# Nanobody design against ribonuclease P protein component 4

The target is ribonuclease P protein component 4 from Thermoplasmatales.

Target sequence: MNIALKRINYLINISRVSDNPERCIDLMEKISKRMDITLNHDIKLQYCKVCKMPYRNPVIRLKNGFVLIHCDHCGNTRRIKIRDHSVSSSK

Starting nanobody, numbered sequentially along the chain: QVQLVESGGGLVQAGGSLTLSCVASGRTDSIFLMGWFRQAPGKEREFVAAIDRLLDSPNYADSVKGRFTISRDDAKNTVYLQMNSLKPEETAVYYCAALRPDGDDSELELSRYWGQGTQVTVSS

Structure prediction before any mutation:
């Protein structure tokens, strides 16, 4: 069991209720870098990569093969490509 | 690896209502968004409604706003589509879709999984 992974998961979770969410995300990313641990995609979907704030009231839309996430803190719109699971769909 | 099973389709008169359900199984804890698409015979599959996991925030196609309501029950891994004031042109196969992130990609993408579809027929 990896203590760094436990700290990463703790920090993303507490960032949503912390008085200093930016510091929680910053520390989480520093642990990831120091320990050479790639943050999984579930964690990456929980915060804005531009302002490093956890999403609290983002506007989420689905348009033209993308999911659009509009950050409620800095206004950045993140576009996430949708890929149909054509191989898995055929099964 | 997500399986989706739709239910609730059927025959209804114009102006009537139906509730569709979609139950997800498999790797459901990472599903980011669930929703509905529909495909009438000879037409392309079109977006109807979706709801996200972060805020339970619904998104609707313009053609169904005010008449359709999407909701989610996390305890049952189920998404619902309440369809009111149905019109004959809404006759279609309704497909449930789920979007989840791929775990191993260096770039973040969402994989979309489809259900088998449920037929909705609105008679005039």

All structures and outcomes here are computed predictions, and real binding may differ.

## 1. CDR3 positions 101 and 102

The first mutant, with isoleucine in place of Pro101 and serine in place of Asp102, is predicted to improve binding and becomes the working design. Ile101 keeps proline's contacts with target His41 and Leu45, while position 102 loses its backbone hydrogen bond to His41. In CDR2, Arg53 gains a salt bridge to target Asp42, and Leu54 settles against Asp42 and Leu45. These gains may outweigh the losses, which include binder Trp114's hydrogen bond to target Asp84.

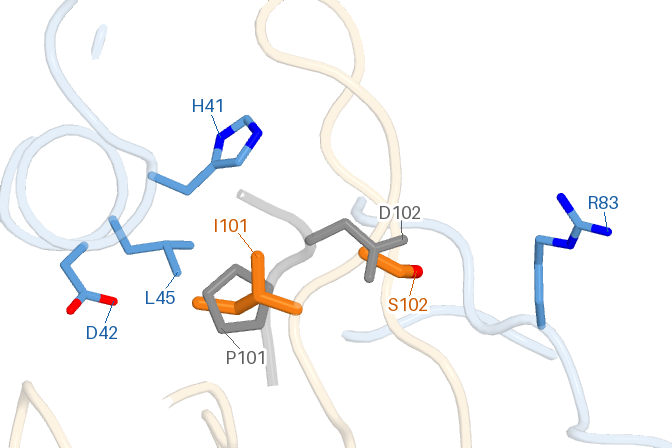
Isoleucine in place of Pro101 and serine in place of Asp102, with old side chains gray, new ones orange and target His41, Asp42, Leu45 and Arg83 blue. Throughout, dashed lines are the polar contacts of just the one model drawn; the discussion ignores those that don't recur across predictions.

## 2. CDR3 positions 108 and 112

Methionine in place of Leu108 and asparagine in place of Arg112 are predicted to impair binding severely. The mutant has no reliable bound arrangement to inspect. Leu108 ordinarily nestles against target His41, Leu45 and Ile80, and Arg112 forms a salt bridge with target Asp84 that neutral asparagine cannot reproduce. Either substitution could be responsible.

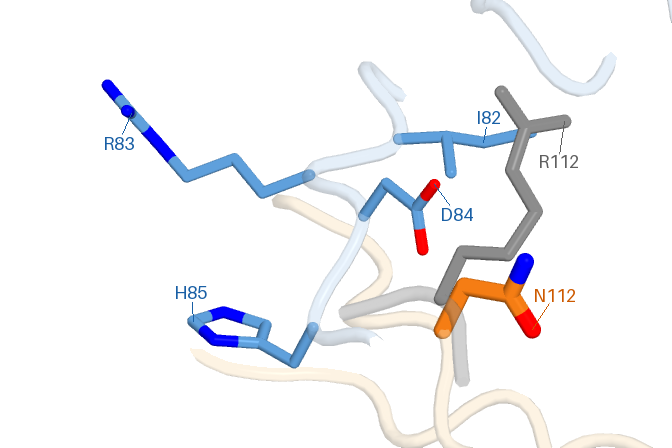
Asparagine in place of Arg112, near target Ile82, Arg83, Asp84 and His85.

## 3. CDR3 positions 111 and 113

With aspartate in place of Ser111 and asparagine in place of Tyr113, the mutant comes out behind in the prediction. Asp111 reaches target His85, but Asn113 gives up tyrosine's contact with that ring and only grazes target Ser86. Binder Arg112 also loses its backbone hydrogen bond to His85, suggesting a looser hold at this end of the loop.

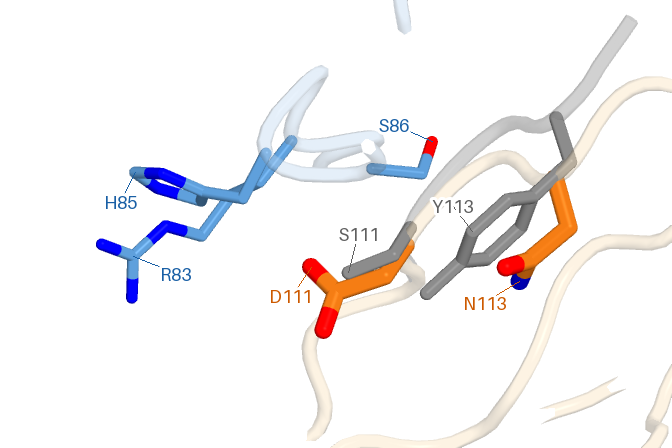
Aspartate in place of Ser111 and asparagine in place of Tyr113, near target Arg83, His85 and Ser86.

## 4. CDR2 position 57 and CDR3 position 105

Tyrosine in place of Ser57, paired with threonine in place of Asp105, is predicted to impair binding. Serine hydrogen-bonds to the backbone of target Pro58 and touches Ile60, whereas the bulkier tyrosine rests on target Asn57. Thr105 gains a backbone hydrogen bond to target His41, but binder Arg53 and Leu54 lose target Asp42. The ring may fit CDR2 poorly here.

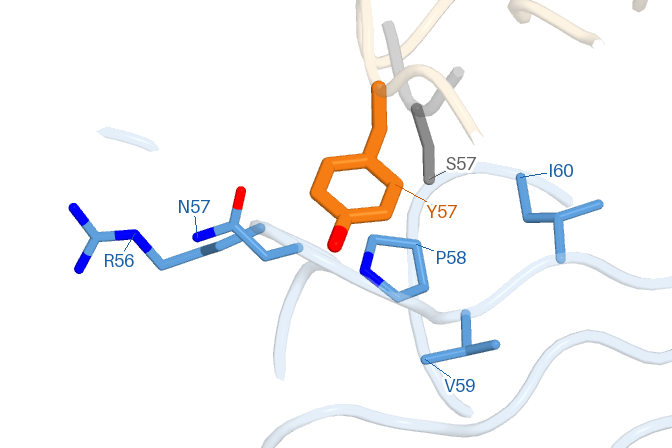
Tyrosine in place of Ser57, beside target residues Arg56 through Ile60.

## 5. CDR1 position 32 and CDR3 position 113

The mutant with valine in place of Phe32 and histidine in place of Tyr113 comes out far behind in the prediction. No dependable complex emerges. In the working design, Phe32 lies against target Leu45 and Tyr113 against target His85, and smaller side chains may cover these surfaces less well.

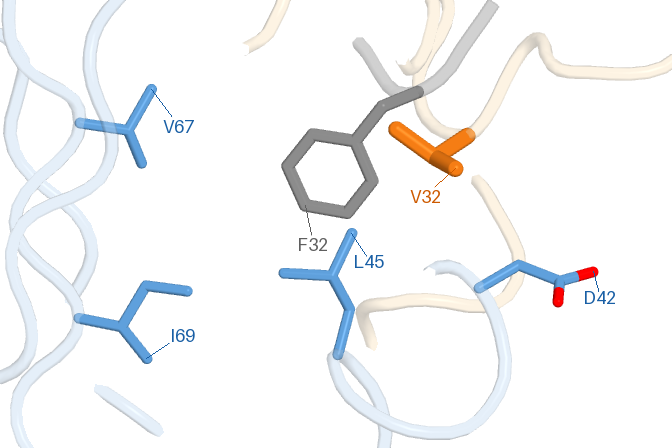
Valine in place of Phe32, near target Asp42, Leu45, Val67 and Ile69.

## 6. CDR2 position 55 and CDR3 position 111

Isoleucine in place of Leu55 and threonine in place of Ser111 leave predicted binding about the same, and neither is kept. Leucine touches target Gln46, Tyr55, Pro58 and Ile60, while isoleucine retains only Pro58. Binder Leu54 trades target Asp42 and Leu45 for Tyr55 and Ile60, and Thr111 meets target His85, which may compensate.

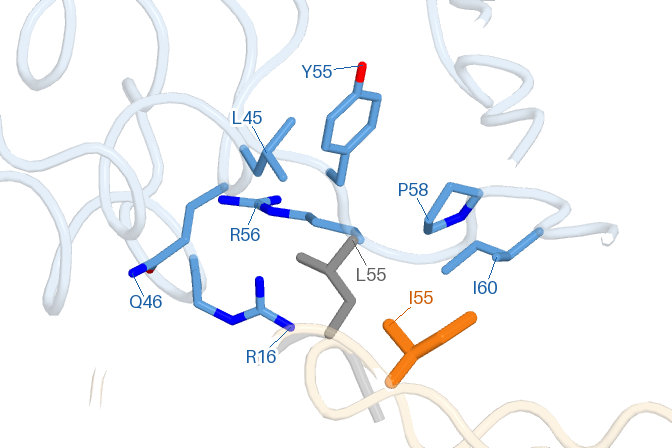
Isoleucine in place of Leu55, near target Gln46, Tyr55, Pro58 and Ile60.

## 7. CDR3 positions 110 and 111

Tyrosine in place of both Leu110 and Ser111 is predicted to impair binding. Tyr110 preserves leucine's packing against target Val67 and Ile80 and its backbone hydrogen bonds to Lys81 and Arg83, and it adds Ile82. Tyr111 leans on Arg83. These contacts do not explain the setback, although binder Leu33 and Leu54 lose target Leu62 and Leu45, respectively.

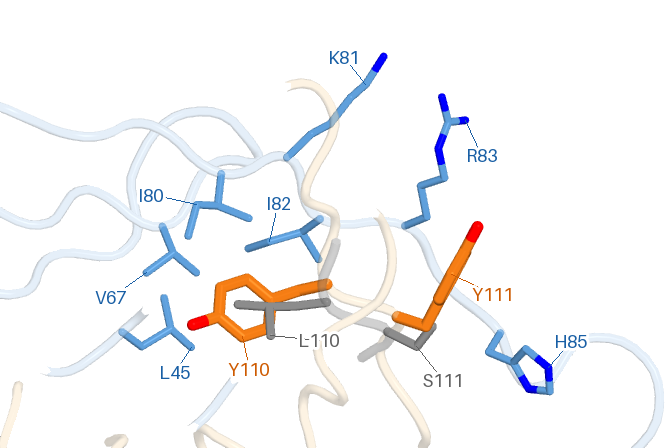
Tyrosine in place of Leu110 and Ser111, near target Val67, Ile80, Lys81, Ile82 and Arg83.

## 8. CDR3 positions 99 and 105

Glutamate in place of Leu99, together with alanine in place of Asp105, is predicted to impair binding severely. The mutant cannot be placed on the target with confidence. Leu99 normally rests on target Ile82, while Asp105 only brushes target His41 and Lys44. Pressing a charge against that hydrophobic isoleucine seems the likelier problem.

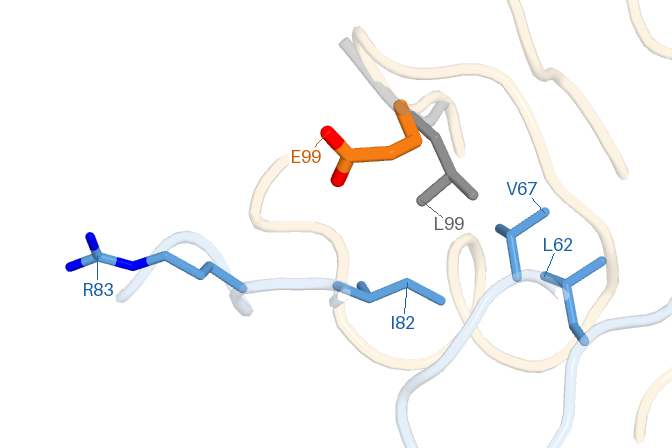
Glutamate in place of Leu99, overlaid on the working design's pose near target Leu62, Val67, Ile82 and Arg83.

## 9. CDR3 positions 108 and 112

With proline in place of Leu108 and leucine in place of Arg112, the mutant comes out far behind in the prediction. Its position on the target is uncertain. Proline restricts the backbone and has less reach toward target Leu45 and Ile80, while leucine cannot pair with the charge of target Asp84. Both effects could contribute.

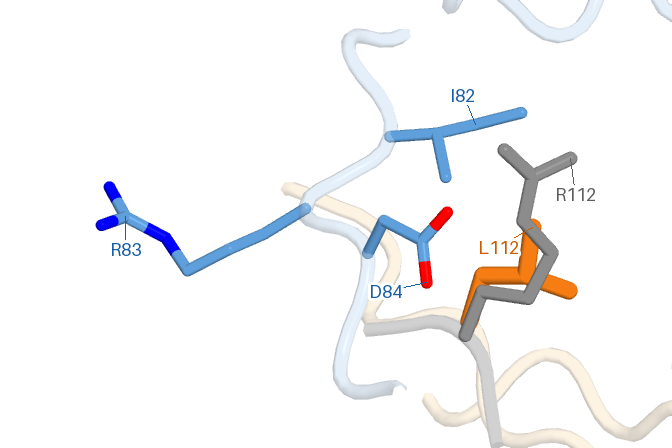
Leucine in place of Arg112, near target Ile82, Arg83 and Asp84.

## 10. CDR2 position 57 and CDR3 position 112

Histidine in place of Ser57 and leucine in place of Arg112 are predicted to impair binding. His57 keeps the hydrogen bond to target Pro58 and adds one to target Asn57, but leaves Ile60. Leu112 retains arginine's packing and its backbone bonds to target Arg83 and His85, without the Asp84 salt bridge. The milder loss here suggests that proline at 108 contributes to the previous mutant's setback.

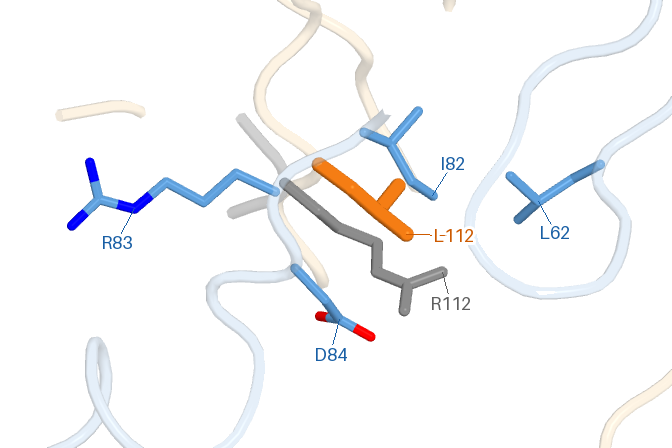
Leucine in place of Arg112, with target Leu62, Ile82, Arg83 and Asp84.

## 11. CDR1 position 32 and CDR2 position 55

Combining leucine in place of Phe32 with valine in place of Leu55 puts the mutant far behind in the prediction. Leu32 scarcely reaches target Leu45. Val55 touches target Arg56 and Pro58 but loses Gln46, Tyr55 and Ile60, and binder Ser57 lets go of Pro58 and Ile60. The smaller side chains probably loosen both loops' hold.

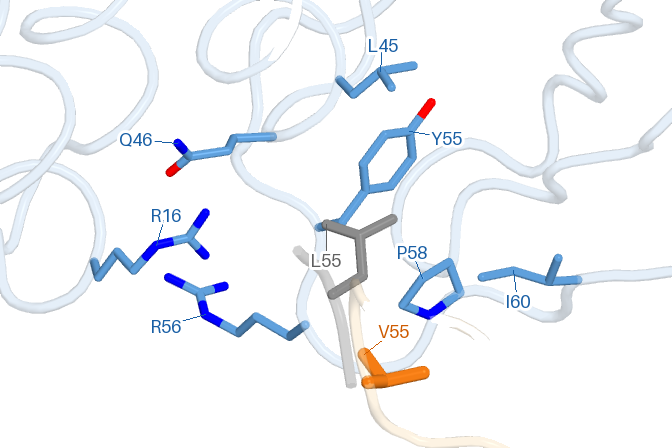
Valine in place of Leu55, near target Gln46, Tyr55, Arg56, Pro58 and Ile60.

## 12. CDR2 position 54 and CDR3 position 110

Phenylalanine in place of Leu54, alongside serine in place of Leu110, is predicted to impair binding. Phe54 keeps target Asp42 and Leu45 and adds Gln46. Ser110 maintains the backbone pairing with target Lys81 and Arg83 and adds a hydrogen bond to the Lys81 backbone, but no longer covers Val67 and Ile80. That lost hydrophobic packing is a plausible cause.

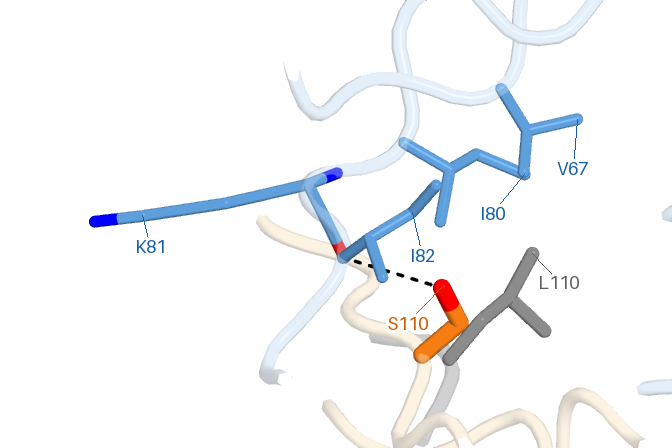
Serine in place of Leu110, near target Val67, Ile80, Lys81 and Ile82.

## 13. CDR2 positions 54 and 55

A mutant with glutamate in place of Leu54 and phenylalanine in place of Leu55 comes out level in the prediction and is set aside. Glu54 leaves target Asp42 and Leu45, only skimming Arg16 and Gln46, while Phe55 holds target Tyr55 and Pro58. Binder Arg53 loses its salt bridge to Asp42. Those contacts appear dispensable in this combination.

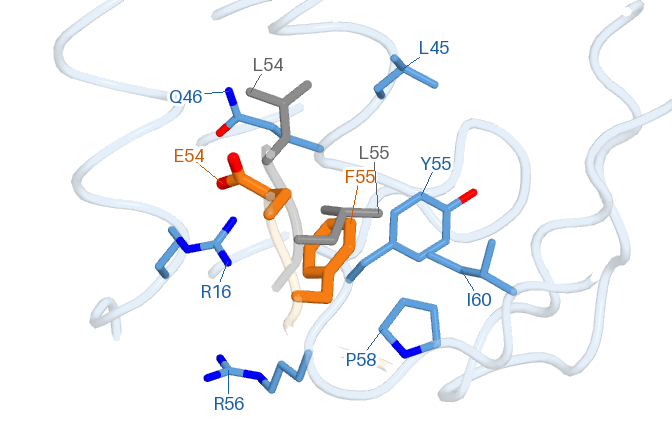
Glutamate in place of Leu54 and phenylalanine in place of Leu55, near target Arg16, Gln46, Tyr55 and Pro58.

## 14. CDR3 positions 99 and 102

Tyrosine in place of Leu99 and valine in place of Ser102 are predicted to improve binding, and both enter the working design. Tyr99 keeps target Ile82 and extends to Leu62, which the binder's framework Phe47 now also touches. Like serine, Val102 has no lasting target contact. Fuller coverage of this hydrophobic patch probably explains the gain, though tyrosine is not tested alone.

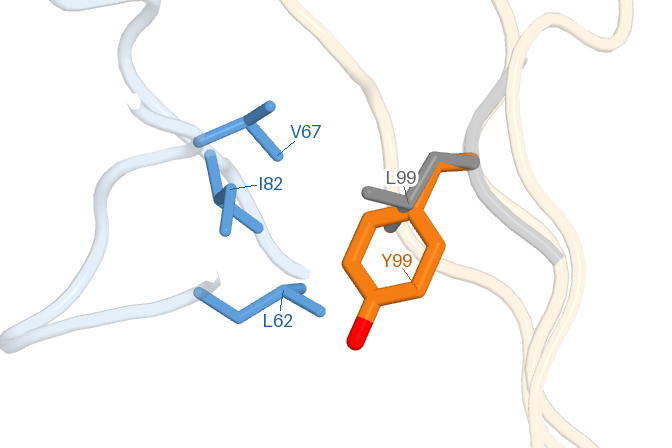
Tyrosine in place of Leu99, near target Leu62, Val67 and Ile82.

## 15. CDR3 positions 108 and 112

On the new working design, proline in place of Leu108 and leucine in place of Arg112 come out far behind in the prediction. Pro108 keeps target His41 but loses Leu45 and Ile80. Leu112 retains only target Ile82, losing the Asp84 salt bridge and the backbone bonds to Arg83 and His85. Much of CDR3's grip on the target strand thus appears to be gone.

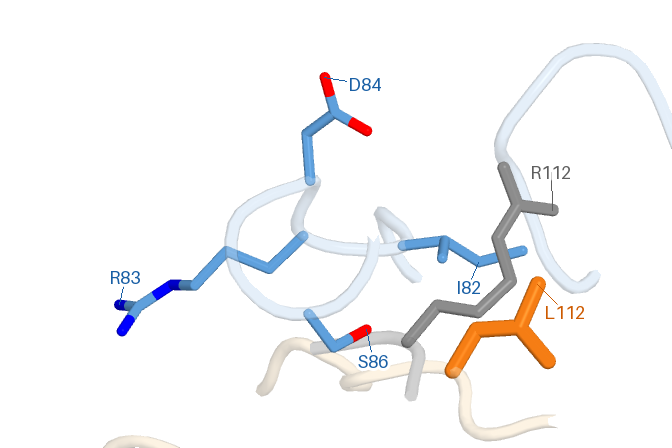
Leucine in place of Arg112, near target Ile82, Arg83, Asp84 and Ser86.

## 16. CDR2 position 55 and CDR3 position 106

Valine in place of Leu55, with glycine in place of Ser106, is predicted to impair binding. Of leucine's partners, Val55 keeps only target Pro58, and binder Phe47 leaves target Leu62. Gly106 grazes target Lys49, where serine has no steady contact. Isoleucine at 55 sheds the same partners without a predicted cost, so that loss alone cannot explain the result.

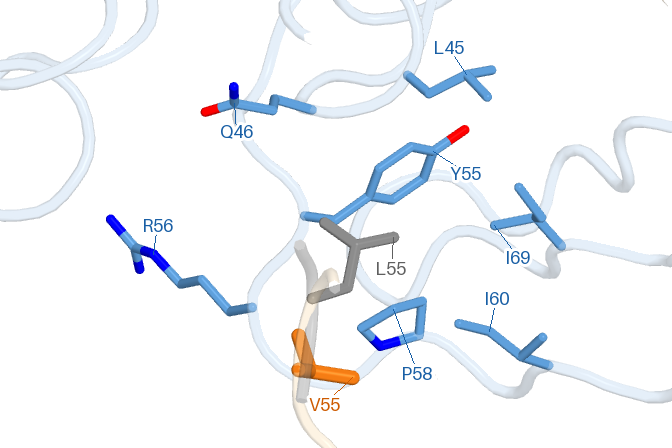
Valine in place of Leu55, near target Gln46, Tyr55, Pro58 and Ile60.

## 17. CDR2 position 55 and CDR3 position 111

The mutant with valine in place of Leu55 and aspartate in place of Ser111 comes out behind in the prediction. Asp111 turns serine's faint contacts into a salt bridge with target Arg83 and packing against His85. Val55 again holds only target Pro58, while binder Leu54 loses target Asp42 and Leu45. Every mutant containing Val55 falls behind, hinting that valine is too small here.

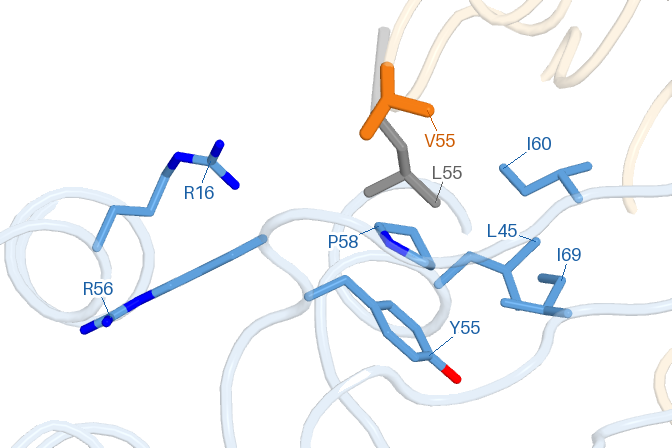
Valine in place of Leu55, near target Leu45, Tyr55, Pro58 and Ile60.

## The final design and what the target wants

Mutant 14 is the best overall, carrying Tyr99, Ile101 and Val102. It comes out far ahead of the starting nanobody in the prediction, with moderate confidence in the modelled interface.

Final sequence: QVQLVESGGGLVQAGGSLTLSCVASGRTDSIFLMGWFRQAPGKEREFVAAIDRLLDSPNYADSVKGRFTISRDDAKNTVYLQMNSLKPEETAVYYCAAYRIVGDDSELELSRYWGQGTQVTVSS

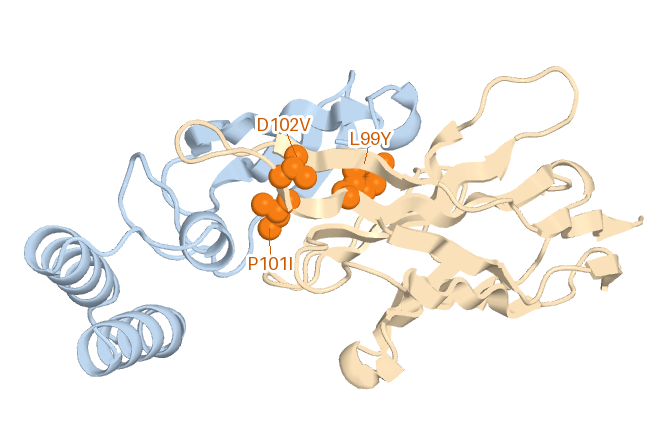
The final complex, with the target pale blue, the binder pale orange and side chains that differ from the start as orange spheres.

The predictions favor a CDR3 that pairs its backbone with target Lys81, Arg83 and His85 and covers the neighboring hydrophobic surface. They favor leucine at binder position 108 against target Leu45 and Ile80, leucine at 110 against Val67 and Ile80, and tyrosine at 99 across Leu62 and Ile82. Binder Arg112 supplies a positive charge for target Asp84, and Ile101 sits against target His41 and Leu45.

Around this core, the predictions favor aromatic rings at binder positions 32 and 113, facing target Leu45 and His85, and a small hydrogen-bonding serine at 57. Binder position 55 accepts leucine, isoleucine or phenylalanine against target Pro58 in the combinations tried.

Because substitutions come in pairs, individual preferences remain inferences. The predictions argue against a negative charge at binder position 99, proline at 108, serine or tyrosine at 110, a neutral side chain at 112, valine at 55 and smaller side chains at 32 or 113.